# Shaping a minibinder against a DUF3291 protein

A proline sits in a loop at the middle of this binding site, with an arginine-rich surface on one side and a helix bearing valine, methionine and leucine on the other. The target is a DUF3291 domain-containing protein from Pseudonocardiaceae, and the binder is an 88-residue design that meets it with two helices.

Target sequence: MPRAFYHFTCEHRARSIQRSLELRPNRHPLLGHWLVWLTDLPQPDRWGLGLTSNWLTCDRTAVRVSVQPTDDIVRWSAWALWHKVPPVMLDVLHENARPEHWWVATVPLRISDVAAATSRGLRRTS

Starting binder: HKDDGFAGLTEELLERFMELLKSLMRNFEEFVERLRRAEEEEDGDDGDEYEMDQEEFQEEWKRMLKKLRKLLRRFLRRGRLRDRRRDD

Predicted starting complex, target first:
Amino acid sequence: MPRAFYHFTCEHRARSIQRSLELRPNRHPLLGHWLVWLTDLPQPDRWGLGLTSNWLTCDRTAVRVSVQPTDDIVRWSAWALWHKVPPVMLDVLHENARPEHWWVATVPLRISDVAAATSRGLRRTS
Amino acid sequence: HKDDGFAGLTEELLERFMELLKSLMRNFEEFVERLRRAEEEEDGDDGDEYEMDQEEFQEEWKRMLKKLRKLLRRFLRRGRLRDRRRDD
């Protein structure tokens, strides 16, 4: 179990997270499940996070939200196996990404920190 | 044999892609239905209800659709290349 988990997002979404102090599940449009997506990588990596979308009208690498480990956080590969996610769906989800670093939860998670996600100097806002 | 069976492999994989596309469309229809129900219940901007982040859902839906289209196009392009070789 990693010592911390991270969620990278835009500044405008981060404001909502800061108000609630929670990362809340959202329905995934392909999987149909309510999930919180996390990485065990402390630095933003757009390809490794699966965030290579052309709709980046907001920079989802701008803010890092930190979460402490809980029993509700499971490795994506284990979750996908348990829910029998079809291989072709995995091919879609994993394209141009490093899913070995992905973790998920199905319940809201209490945040421990919010920081600007620059590789040289993360600034905390907790 | 599976490698010379372009039509067989393409058919099975295409059926899988169509099922995934149907799932993606169904999930979007359910999203729209949840939106309608929230409006009927006079939601009054109650973010505490386990309401979807609608913008994020729509962005991810478009992203998944594009990735699915790209994967399908790659698959069909590979099938066309195999067909050209078989025509020899």

Every structure and outcome here reflects a model's prediction of the interface, and none is a laboratory measurement. Each candidate adds its swaps to the running best, initially the starting binder, and is compared with it. Swaps always refer to binder residues.

## The hydrophobic patch and its rim

The first candidate, L20M/K67E/L68M, is predicted to hurt binding badly. Binder L20 normally rests against target V88 and M89, K67 hydrogen-bonds to the backbone of target V92 and L93, and L68 only grazes V92. The model cannot place the variant reliably. Glutamate cannot donate hydrogen bonds as lysine does, which is one possible cause.

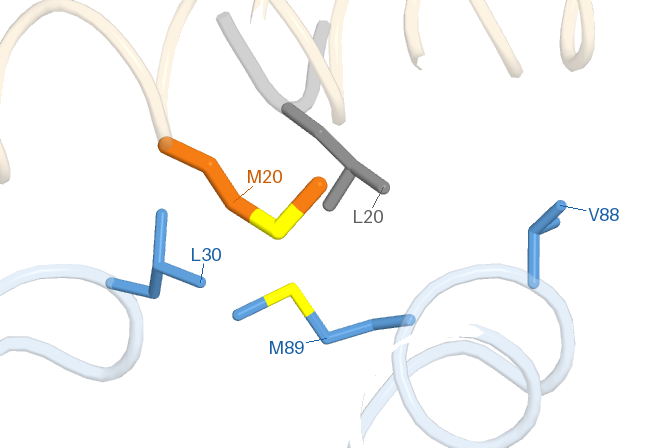
L20M beside target L30, V88 and M89, with the old side chain gray, the new one orange and the target's residues blue. Each close-up shows one of several predicted models, with close polar atoms joined by dashes; some don't hold up in repeat predictions, and the text doesn't count them.

In this model, E49Q/K62Q/R63I appears to leave the binder better at binding. Position 49 has no lasting contact either way, and position 62 loses a faint one with target W55. Binder R63 gives up W55 and a hydrogen bond to the target G50 backbone, while its replacement just brushes target R60. Elsewhere, binder K67 loses its bond to target V92 but reaches E95. These contacts do not explain the gain. This candidate becomes the running best.

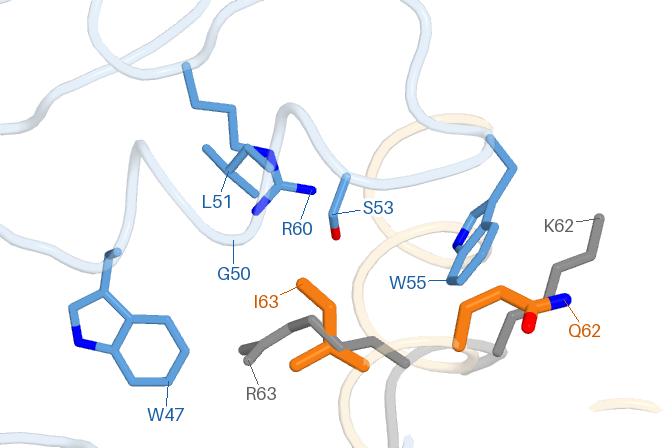
R63I and K62Q near target G50, W55 and R60.

R16Q/E42A/M52N also moves predicted affinity up. Binder position 16 stays against target V88, and position 42 lies in a loop without steady contact. M52 leaves target R27 and W34, and N52 instead lies against target R13 and hydrogen-bonds to S16, a polar setting that suits an amide. Binder D48 also gains a salt bridge to target R19, and binder R34 settles against target W34. All three swaps carry forward.

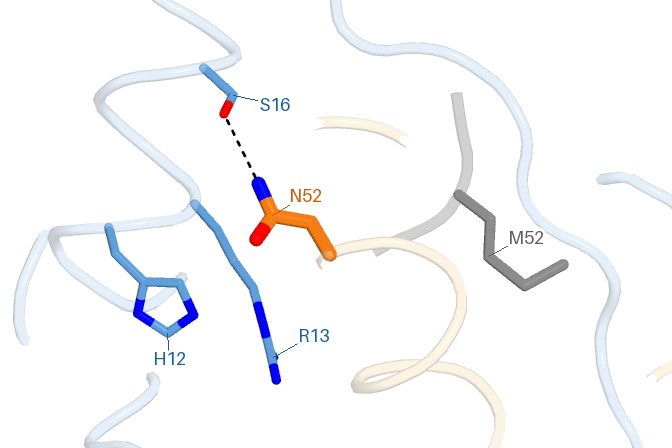
M52N near target H12, R13 and S16, with the old binder laid onto the new pose.

A look at Q62F/K66E/K67Y suggests a large loss in predicted binding. Binder Q62 now touches target W55, K66 skims it, and K67 bonds to the backbone of target L93 and E95. No dependable pose emerges for the variant. A rigid tyrosine may be unable to follow lysine's path to that backbone, although either of the other swaps could contribute.

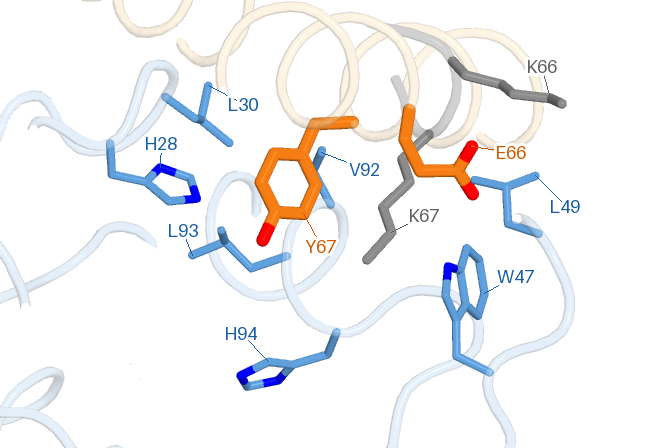
K67Y and K66E near target V92, L93 and H94, with the variant laid onto the earlier design's pose.

For L20F/E60D/K67G, the computed effect on binding is strongly negative. Binder L20 fits among target L30, V88 and M89, while E60 lies against target P29 and pairs with R60. The variant's placement is uncertain. Glycine removes the K67 side chain entirely and tends to loosen helices, and phenylalanine demands more room, so there are several suspects.

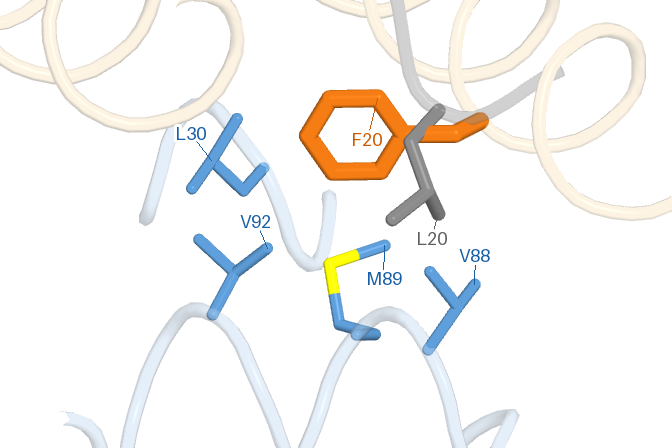
L20F among target L30, V88, M89 and V92.

## The arginine-rich face and the proline loop

R34V/E55D/W61Q appears to leave the modelled binder much worse at binding. V34 loses the arginine's contact with target W34. Binder E55 had a hydrogen bond to target H12 and a salt bridge to R13, but the shorter aspartate scarcely reaches R13. Q61 still touches target P29, without tryptophan's broad ring. The bridge from binder D48 to target R19 also disappears, so the loss may be spread across this face.

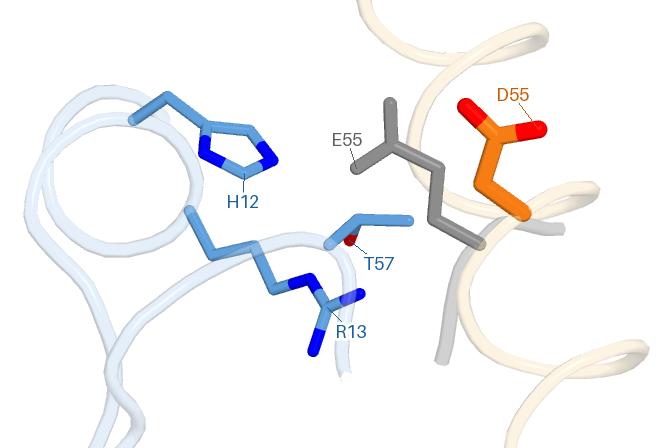
E55D beside target H12, R13 and T57.

Predicted affinity falls sharply with L24Q/R34L/Q62V. The original binder residues meet target P29 and L30, W34, and W55, respectively, and the model finds no convincing arrangement for their replacements. Putting a polar amide against proline and leucine is a plausible cost, but this candidate does not isolate it.

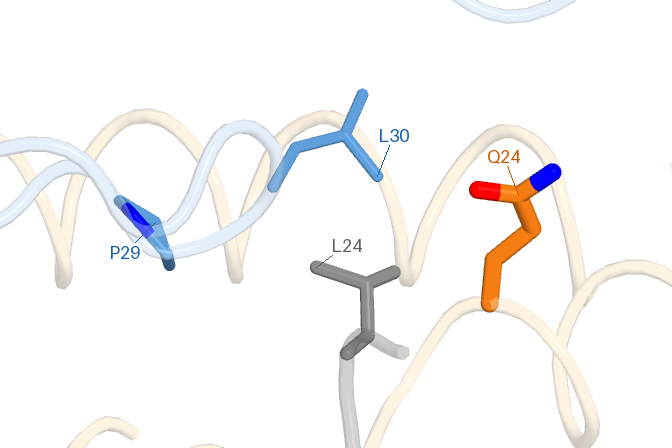
L24Q near target P29 and L30, with the variant laid onto the earlier design's pose.

Next, L20I/E30R/E59M seems to hurt predicted binding severely. Binder E30 forms a salt bridge with target R27, while E59 bridges target R13 and R60 and hydrogen-bonds to T57. The new pose is unreliable. Arginine would bring like charge toward R27, methionine cannot form salt bridges, and isoleucine changes the shape offered to the hydrophobic patch. Any of these could matter.

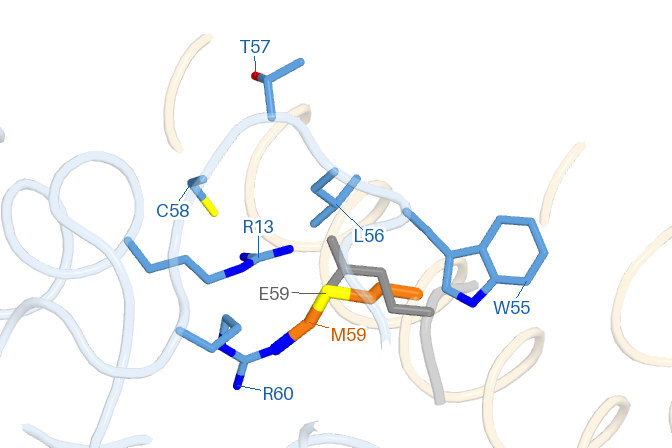
E59M among target R13, L56, T57 and R60.

L24D/W61F/K67Y is predicted to do major harm to binding. Binder L24 and W61 both cover target P29, and K67 holds the backbone around target L93 and E95. Again the model cannot settle on a complex. Aspartate would put a charge against a nonpolar surface, phenylalanine offers a smaller ring, and tyrosine lacks lysine's flexible, charged tip.

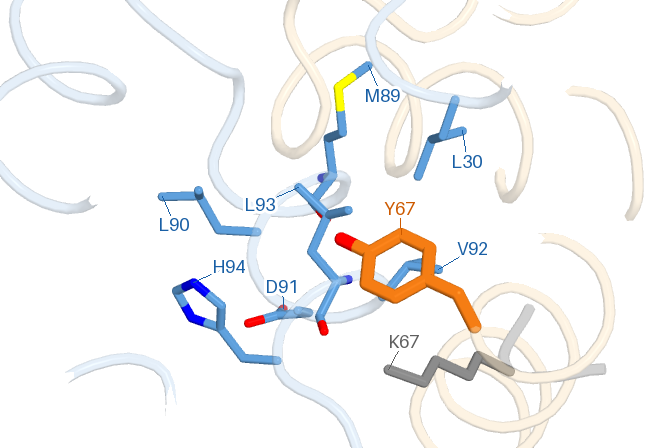
K67Y near target V92, L93 and H94, with the variant laid onto the earlier design's pose.

In the model, F57L/E60Q/R74K leaves the binder far less able to bind. Binder F57 lies across target R27 and P29, E60 pairs with target R60, and R74 pairs with target E95. The variant has no trustworthy pose. Though they look conservative, these swaps remove an aromatic face, neutralize an acid and shorten a basic side chain all at once.

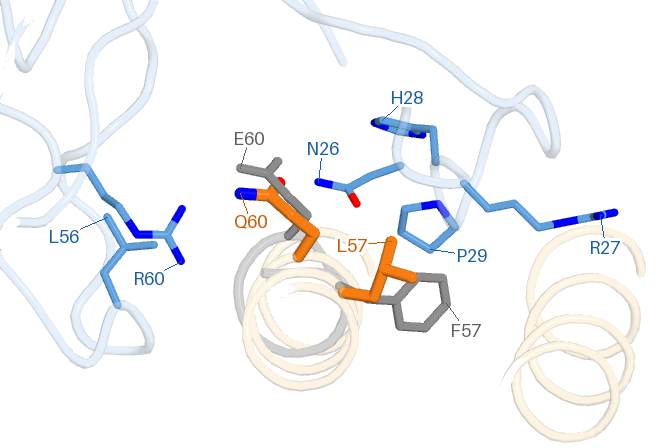
F57L and E60Q near target R27, P29 and R60.

## The site's nonpolar center and polar edges

M18E/L20F sends predicted affinity steeply down. Binder position 18 has no steady target contact before or after, and F20 touches the same target residues as leucine: L30, V88 and M89. Binder K67 loses its bond to the target E95 backbone, but that hardly explains so large a drop. The ring may fit poorly, or E18 may unsettle the binder itself.

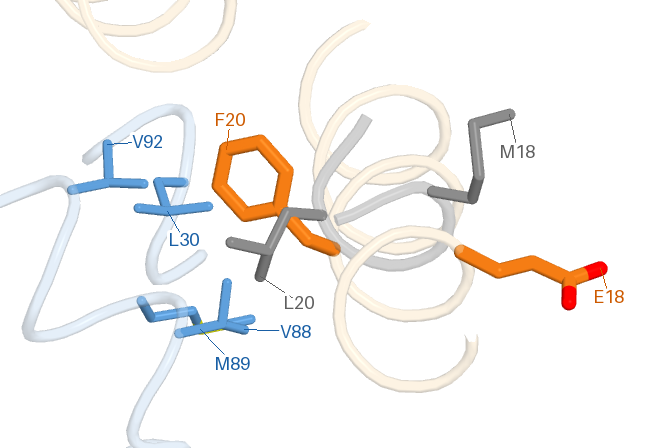
L20F and M18E, with target L30, V88, M89 and V92.

F31Y/D48E/K70R seems to help predicted binding. Binder F31 had no steady contact, whereas tyrosine, with its added hydroxyl, hydrogen-bonds to target N26 and lies against R27. E48 preserves the salt bridge to target R19. K70 only skimmed target N96, but the longer arginine forms a salt bridge with E95. Both new polar contacts could contribute, and this candidate becomes the running best.

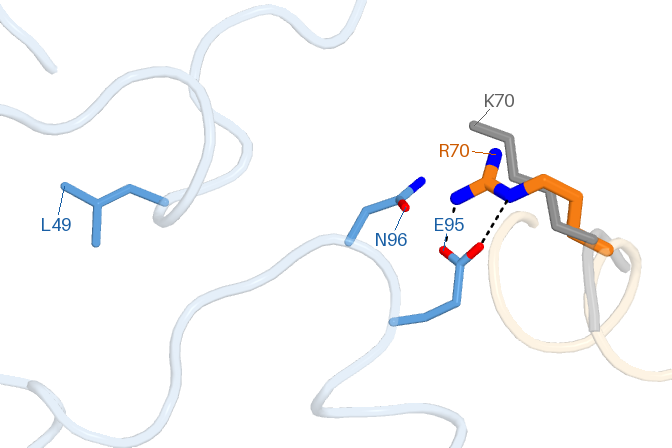
K70R near target L49, E95 and N96.

With L20Q/Y50A/E56H, the calculation points to much weaker binding. Q20 keeps target M89 but loses L30 and V88, and A50 drops a faint contact with target R24. H56 touches target R13 and N26 without making glutamate's hydrogen bond to N26. Binder Y31 loses its bond to N26 too, while binder D53 trades a backbone bond there for a side-chain one. Both the hydrophobic fit and the polar network appear disturbed.

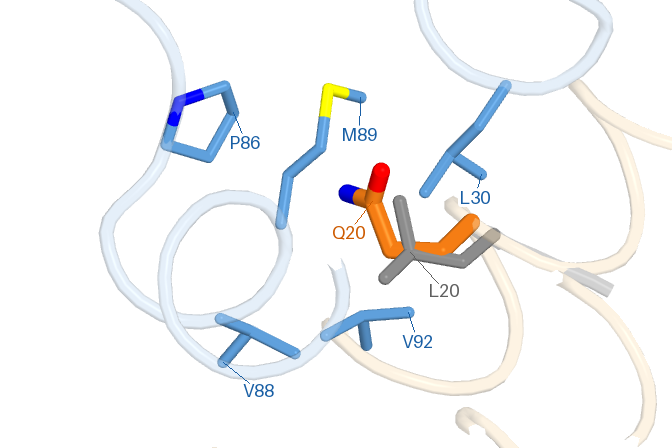
L20Q near target L30, V88 and M89.

## Around target R27 and P29

R34Y/E60D appears to make the modelled binder better at binding. In the running best, binder R34 sits close to the like charge of target R27. Tyrosine removes that likely repulsion and rests against target W34, which binder Y31 now also reaches. D60 keeps the contact with target P29 and the bridge to R60, so E60D is tolerable in this setting, despite appearing in an earlier loss. Both swaps carry forward, and neither is tested alone.

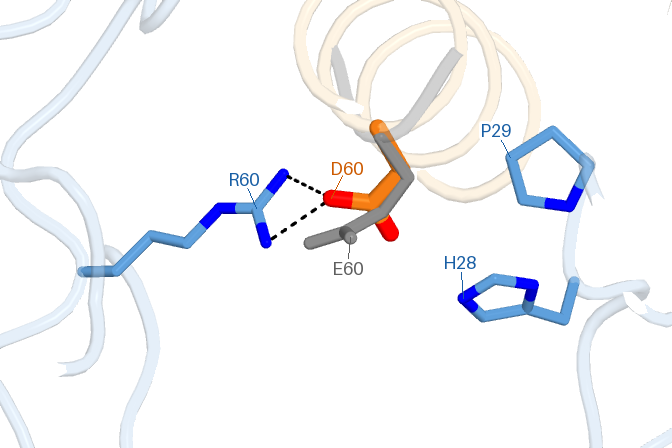
E60D beside target H28, P29 and R60.

Predicted affinity stays about level with N27I/K66D. Binder N27 hydrogen-bonds to target R27 and the backbone of P29 and L30. Isoleucine exchanges those bonds for nonpolar contact with the same residues and G32. D66, where lysine had no steady partner, hydrogen-bonds to target W55, while binder K67 and L68 each lose an interaction with target V92. Gains and losses may cancel, and the running best stays.

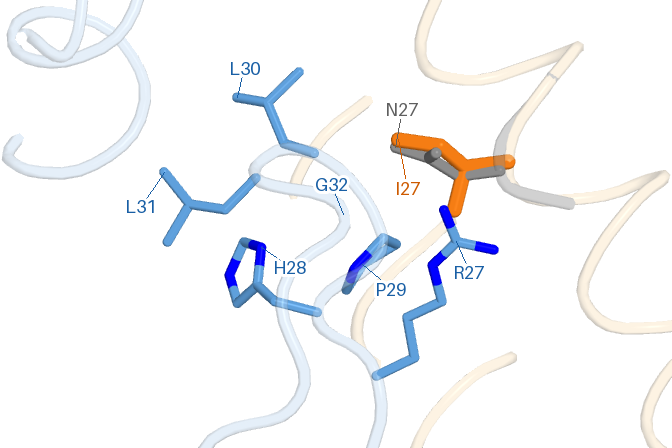
N27I against target R27, P29, L30 and G32.

L24N/N27I/K66D seems to hurt predicted binding. I27 and D66 make the same contacts as in the previous candidate, and L24N is the only added swap, so the decline points to it. Asparagine gains a hydrogen bond to the target P29 backbone but gives up leucine's cover over P29 and L30. Nonpolar contact appears worth more here, consistent with the losses involving L24Q and L24D.

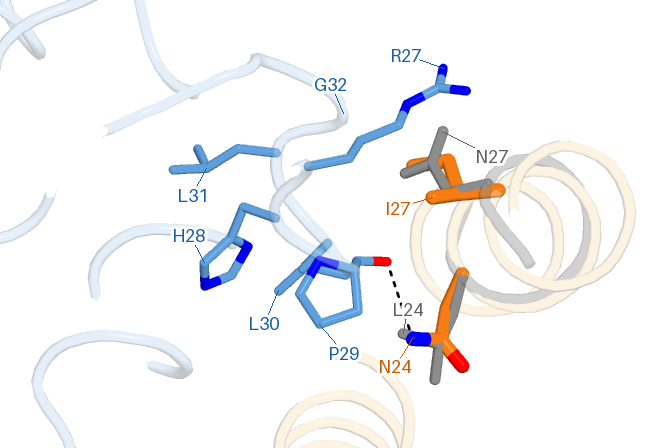
N27I and L24N along target R27, P29, L30 and G32.

## The whole interface

The overall best combines E49Q/K62Q/R63I, R16Q/E42A/M52N, F31Y/D48E/K70R and R34Y/E60D. It is predicted to bind far better than the starting binder, and the model is confident in its interface.

Final binder: HKDDGFAGLTEELLEQFMELLKSLMRNFEEYVEYLRRAEEEADGDDGEQYENDQEEFQEDWQIMLKKLRRLLRRFLRRGRLRDRRRDD

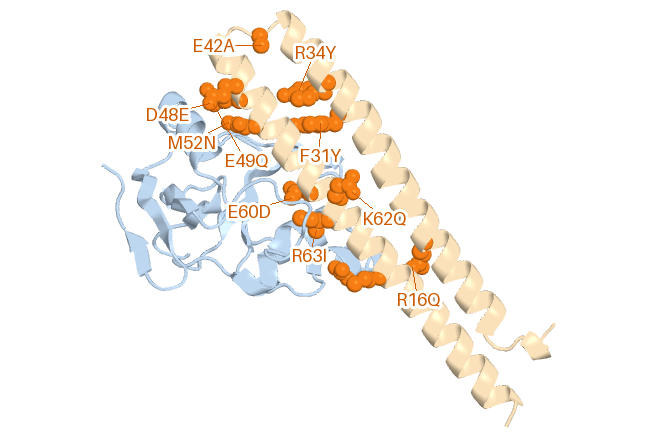
The whole final complex, with the target pale blue, the binder pale orange and side chains that differ from the start shown as orange spheres.

The predictions favor a hydrophobic center. Binder L20 fits target L30, V88 and M89, while L24, F57, W61 and M64 cover the loop around target P29. The case for leucine is clearest at position 24. Every candidate changing position 20 fares much worse, though always with other swaps present. Position 27 seems to accept asparagine or isoleucine, and tyrosines at 31 and 34 suit target W34 and its surroundings.

Around that center, the predictions favor complementary charges. Binder acids at 30, 48, 53, 55, 59 and 60 meet the target's arginines, while N52 and E56 hydrogen-bond to target S16 and N26. At the other edge, binder K67 bonds to the backbone around target L93, and R70 and R74 pair with target E95.

The modelled results argue against polar residues at binder positions 20 and 24, replacing K67, shortening E55, removing the acids at 30, 59 or 60, and placing positive charge near target R27. Apart from the warning about position 24, these lessons rest on grouped swaps and remain inferences.